# A nanobody against a VapC family toxin

Our starting design is a 114-residue nanobody, set against a largely helical face of a type II toxin-antitoxin system VapC family toxin from Spirochaetia.

Target: MIKYQNGILVDTSVWIDFFNNKYSVHANLLESFIKNNEKIFICPVIYQEILQGIKDDKKFKEIRNIILSFNILNDNIMIITNEAINLYRDLRKKGVTIRKSVDCLIASYSIINDLHLFFIDKDFENISKNTKIKIITT

Starting nanobody: QVQLVESGGGLVQVGGSLRLSCVVSGSISSGLFMGWYRQAPGKRREMVADINVTGRANYAGSVKGRFTISRDNAKKTSYLQMNNVKPEDTGVYYCRLHPSPYYWGQGTQVTVSS

Modelled complex:
């Protein structure tokens, strides 16, 4: 049964847990999403973060081919970038510390595409408390 | 254009062994999960086993301890080793990828005889 009708943007931290074969709540939930045919999305910066750290060429090719079998968000770059700029400025005005500007970009992919963001990193919790981003809770 | 070709089925005696293979073509990857399902005459299709890309496997209770699933990611192939087979293992065995196109192939027939 599809629970997230528009789909799920899965952050790098969840993918890393899964590919490291961890028995974490997040890795197990990702497995469930995939087996239940939830729509899984990856944006370009997440694609980059997953793959750039893989040193073994065979593992790199295998993981790349798997990631490319999901839904890659490669449209509307300037619209999403503008949303990320506005999000960063708004959060700073509210006194929220943004450690990585790329987090606003990832959040903006989720907002513009009306996706749920699935993550481990607590920086996204802070963003979610101050924005209209939809997140997956346990 | 993803194609899944099951093979290795046949007639096997109770208590015997059989090894099934599933080869994936037309896909750039072997899939995050490769799974085996079976359907006996007059019954619903049921999961038998699956295995993720890192080698973590899950089994239906009815086959746990008797069947072993494995995969070769480079060959885009899944294997189901069936040991100590029982009459209730008779059926058509299908493989599937996750995520995958929604369809089933012809499968491979396994018949367990006394």
């Amino acid at each position: 049964m599809i629970k997230y009708q528009n789909g799920i943007l899965v952050d790098t931290s969840v993918w890393i847990d899964f590919f490291n074969n961890k028995y974490s709540v997040h890795a197990n939930l990702l497995e469930s999403f995939i087996k239940n045919n939830e729509k899984i999305f990856i944006c370009p910066v997440i694609y980059q973060e997953i793959l750039q750290g893989i040193k073994d060429d065979k593992k790199f090719k295998e993981i790349r081919n798997i990631i490319l079998s999901f839904n890659i968000l490669n449209d509307n770059i300037m619209i999403i970038t503008n949303e990320a700029i506005n999000l960063y400025r708004d959060l700073r005005k509210k006194g929220v510390t943004i450690r990585k500007s790329v987090d606003c970009l990832i959040a903006s992919y989720s907002i513009i595409n009306d996706l749920h963001l699935f993550f481990i990193d607590k920086d996204f919790e802070n963003i979610s408390k101050n924005t209209k981003i939809k997140i997956i809770t346990t | 254009q993803v194609q899944l070709v099951e093979s290795g089925g046949g007639l096997v005696q109770v208590g015997g062994s059989l090894r099934l293979s599933c080869v994936v073509s037309g896909s750039i990857s072997s899939g995050l999960f490769m799974g085996w399902y079976r359907q006996a005459p007059g019954k619903r299709r049921e999961m038998v086993a699956d295995i993720n890309v890192t080698g973590r496997a899950n089994y239906a209770g009815s086959v746990k301890g008797r069947f072993t699933i494995s995969r070769d990611n480079a060959k885009k192939t899944s294997y189901l080793q069936m040991n100590n087979v029982k009459p209730e293992d008779t059926g058509v065995y299908y493989c599937r990828l996750h995520p995958s196109p929604y369809y089933w192939g012809q499968g491979t027939q396994v018949t367990v005889s006394s």

Residues are numbered sequentially along each chain. In CDR1, the binder's L32 and F33 lie on a hydrophobic patch formed by target F18, F19, I34 and I66. CDR2 adds hydrogen bonds and a salt bridge from D50 to target K35, while CDR3 touches target F70 through P99.

All structures and outcomes here come from computational prediction, and real binding may differ. Each round makes replacements in the binder and is compared with the baseline, the best design so far.

## CDR1 and its surroundings

We begin with I28V, and predicted binding is essentially unchanged. Isoleucine lies against target N65 and L68 and makes a backbone hydrogen bond to N65, whereas valine keeps no lasting contact. Those interactions seem dispensable, and the baseline stays.

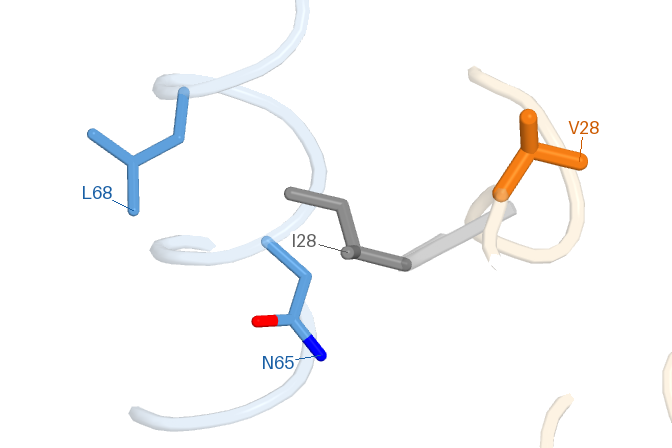
I28V beside target N65 and L68, with the old side chain gray, the new one orange and target residues blue. These views use one predicted model apiece and draw its polar contacts as dashes; the discussion ignores those that don't recur across predictions.

Round two, G31V, is predicted to stabilize the complex. Glycine only grazes target I66, and valine only grazes E62. However, the binder's S30 now meets I66 and hydrogen-bonds to N65, and its T54 gains a backbone bond to target N21, while some packing on F19 and E62 disappears. Valine may act indirectly, by restricting the loop's shape. It joins the baseline.

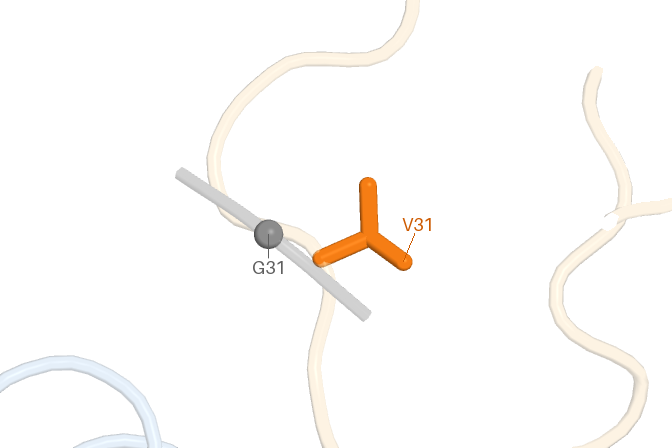
G31V, with no target residue close enough to draw.

Next come S29Q, S30Y, F33E and D50V together, and predicted binding is sharply reduced. With no reliable pose, we can only consider what is removed: the serines' contacts around target N65, the packing of F33, and the salt bridge from D50. Glutamate at 33 would also put a charge near target E31. We cannot separate these effects, and we keep none of the replacements.

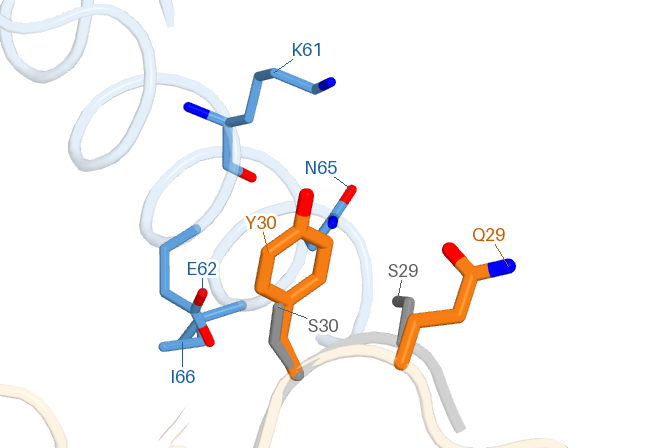
S30Y and S29Q laid onto the earlier pose, beside target K61, E62, N65 and I66.

## Around the target's F18 and F19

With N52M, the nanobody is predicted to bind much more tightly. Asparagine hydrogen-bonds to target N21, whereas methionine settles against F18 and F19. The binder's T54 also trades its backbone bond to N21 for contact with F19. A flexible, nonpolar side chain probably gains more by covering these rings than the hydrogen bonds provide. We carry M52 forward.

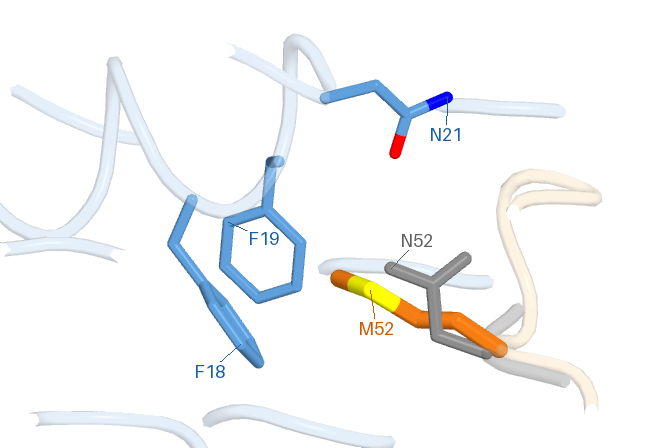
N52M with target F18, F19 and N21.

Round five tries M34L, which makes no appreciable difference to predicted binding. Neither side chain has a steady contact with the target, so methionine remains.

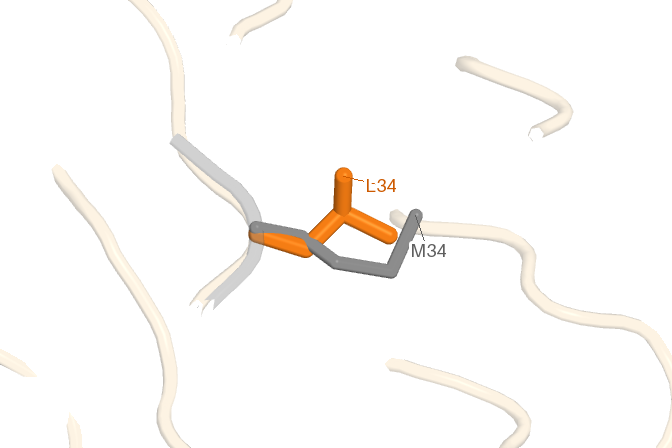
M34L, with no target residue within drawing range.

Round six combines V53F, P99N, S100G and Y102S, and predicted binding is improved. Valine at 53 touches target E62 and I66, and phenylalanine extends that reach to F19 and I63. In CDR3, position 99 moves from target I34 to S69, the backbone of G100 hydrogen-bonds to S69, and S102 bonds to N37, where tyrosine had no stable partner. Broader packing and new polar contacts may both help, but no replacement can be credited alone. All four enter the baseline.

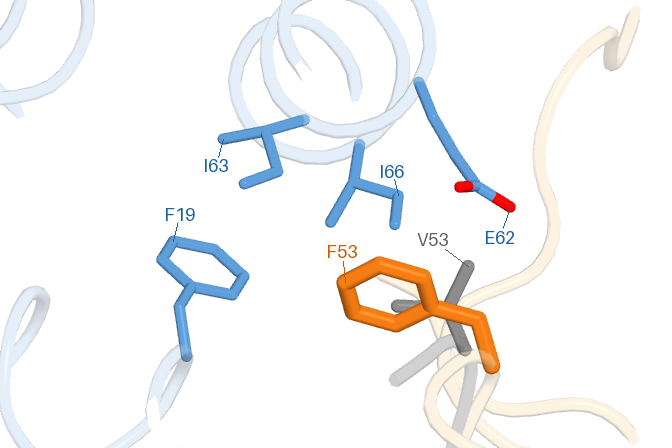
V53F among target F19, E62, I63 and I66.

## Along the target's N65 and the central patch

Now take S29G, S30G, F33D and G100L. This set is predicted to destabilize the complex severely, and no convincing pose emerges. The glycines remove hydroxyl groups near target N65, aspartate puts a charge where a ring covers F18 and I34, and leucine may disturb the backbone bond to S69. Any of these could contribute, and the set is dropped.

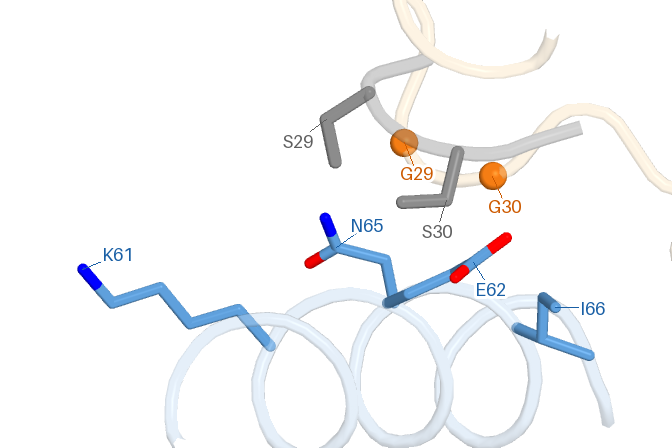
S30G and S29G near target K61, E62, N65 and I66.

S29T leaves predicted binding about where it is. Threonine, like serine, carries a hydroxyl and hydrogen-bonds to target N65. Its extra methyl brings no evident benefit, so we keep serine.

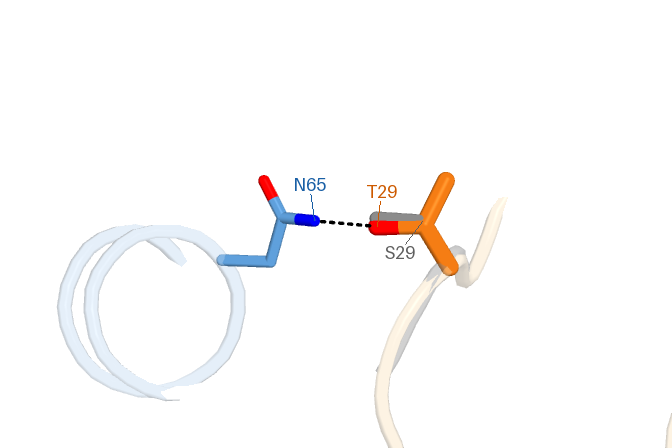
S29T next to target N65.

In round nine, F33W, the design is predicted to bind more weakly. Phenylalanine touches target F18, E31, I34 and K35, but tryptophan retains only E31 and K35. The larger ring apparently fails to fit against the hydrophobic part of the site. F33 stays.

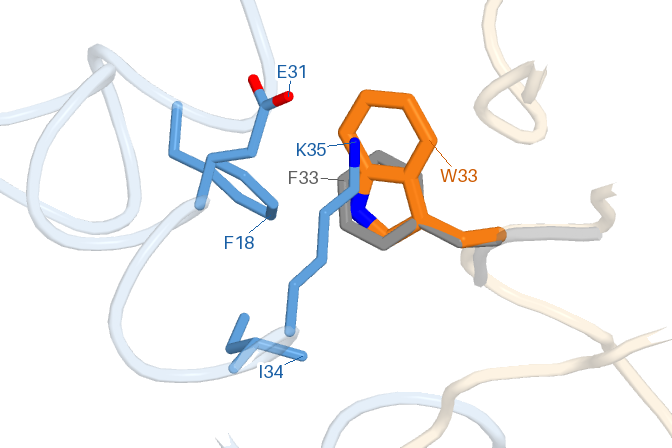
F33W with target F18, E31, I34 and K35.

Next door, L32V reduces predicted binding. Leucine spans target F18, I34, I66 and F70, while valine loses I34 and F70. The binder's S30 also loses its contact with E62 and bond to N65, and M52 leaves F19. Valine seems too short to fill the patch, and we retain leucine.

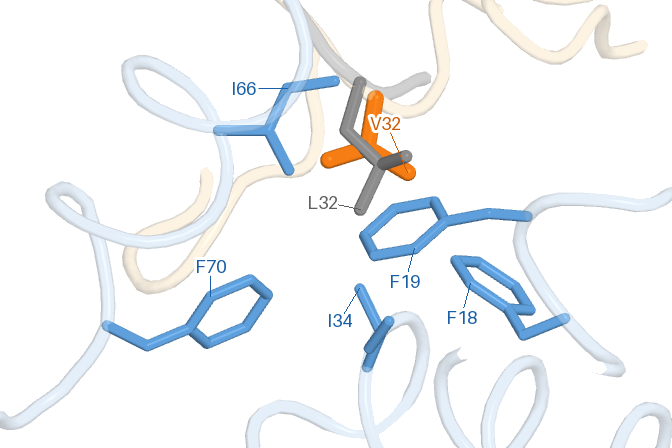
L32V amid target F18, F19, I34, I66 and F70.

Round eleven brings L32Y, F53H, R56Y and G100L, and predicted binding is greatly reduced. No pose can be trusted, so the reasons are tentative. Tyrosine may crowd the site leucine fills, histidine is more polar than phenylalanine, and replacing R56 removes its salt bridge to target E31 in the baseline. Leucine at 100 may again disturb CDR3. The baseline holds.

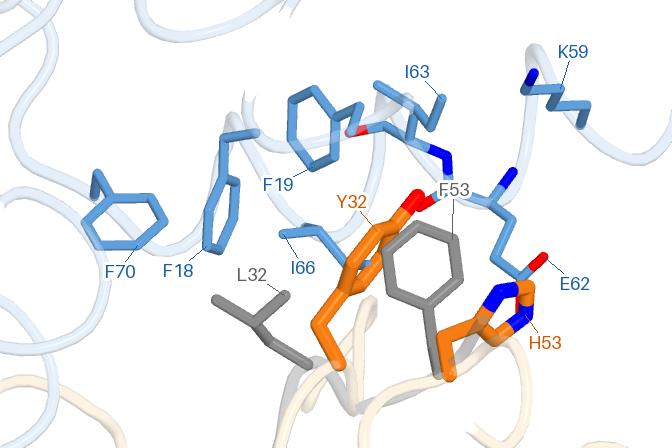
L32Y and F53H laid onto the earlier pose, with target F18, F19, E62, I63, I66 and F70.

## The target's S69 and its neighbours

G100I alone is predicted to destabilize the complex greatly. Glycine's backbone bond to target S69 disappears, and isoleucine finds no steady contact. The binder's L32 loses target F70 and its S29 loses the bond to N65, although CDR2 gains hydrogen bonds. The loop may need glycine's small size or backbone freedom, which would also fit both sets containing G100L. We keep glycine.

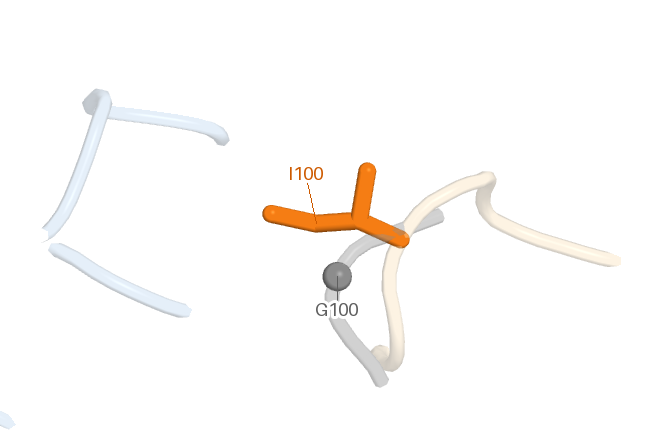
G100I, with the old binder laid onto the new pose and no target residue near enough to draw.

With N99R, we again get a design predicted to bind far more weakly. Arginine still lies against target S69 and even adds a backbone hydrogen bond, so the local contacts do not explain the drop. Elsewhere, the binder's S30 loses target E62 and N65, and F33 loses I34. Perhaps the long side chain unseats CDR1. Asparagine remains.

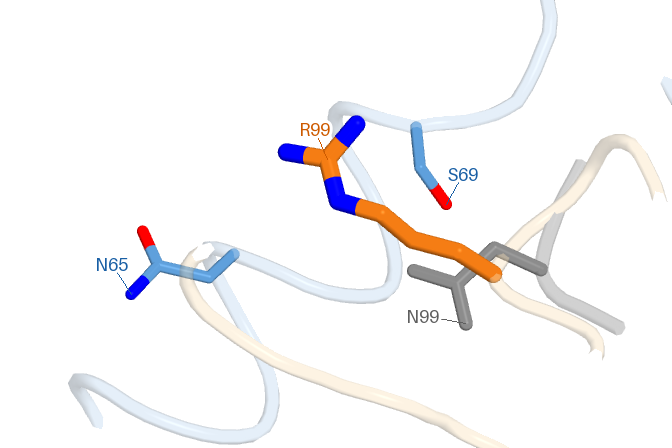
N99R beside target N65 and S69.

Returning to CDR1, L32S is predicted to weaken binding drastically. Serine loses target F18 and only brushes I34, I66 and F70, while the binder's S29 and S30 both lose their bonds to N65. The penalty exceeds valine's, as we might expect from a side chain both smaller and polar. L32 stays.

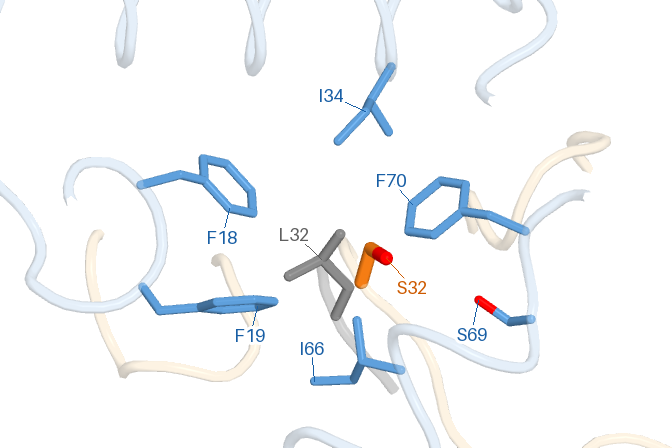
L32S facing target F18, F19, I34, I66, S69 and F70.

For P101A, predicted binding is practically unchanged. Proline rests on target S69 and alanine scarcely reaches it, while the binder's S29 still touches N65 without its hydrogen bond. The proline ring appears to matter little, and the baseline is retained.

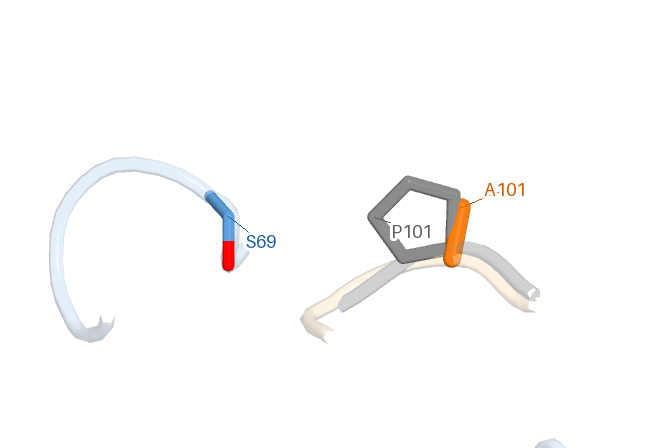
P101A next to target S69.

## What this target wants

The best design is the round six baseline, carrying G31V, N52M, V53F, P99N, S100G and Y102S. It has a confidently modelled interface and is predicted to bind much more tightly than the start.

Final nanobody: QVQLVESGGGLVQVGGSLRLSCVVSGSISSVLFMGWYRQAPGKRREMVADIMFTGRANYAGSVKGRFTISRDNAKKTSYLQMNNVKPEDTGVYYCRLHNGPSYWGQGTQVTVSS

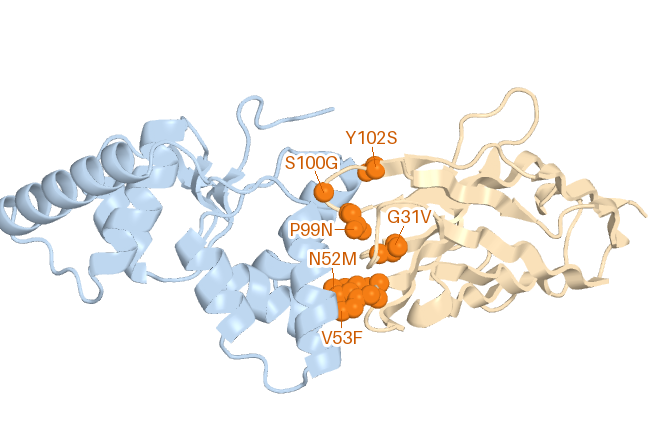
The final complex, with the target pale blue, the binder pale orange and side chains that differ from the start as orange spheres.

The predictions favor well-fitted nonpolar side chains over target F18, F19, I34, I66 and F70. On the binder, that means leucine at 32, phenylalanine at 33 and methionine at 52. Phenylalanine at 53 extends this cover, though it is tested only alongside other changes. Valine at 31 seems to help indirectly.

Around that core, the favored design places polar partners: S29 and S30 for target N65, D50 for K35, T54 for N21, R56 and N58 for E31, and S102 for N37. Most are not tested individually. Facing target S69, the predictions favor asparagine over arginine at 99, and glycine at 100.

Conservative replacements at binder positions 28, 29, 34 and 101 are tolerated without gain. The changes to avoid are shrinking L32 or making it polar, enlarging F33, adding bulk at 100, and probably placing an acidic side chain at 33.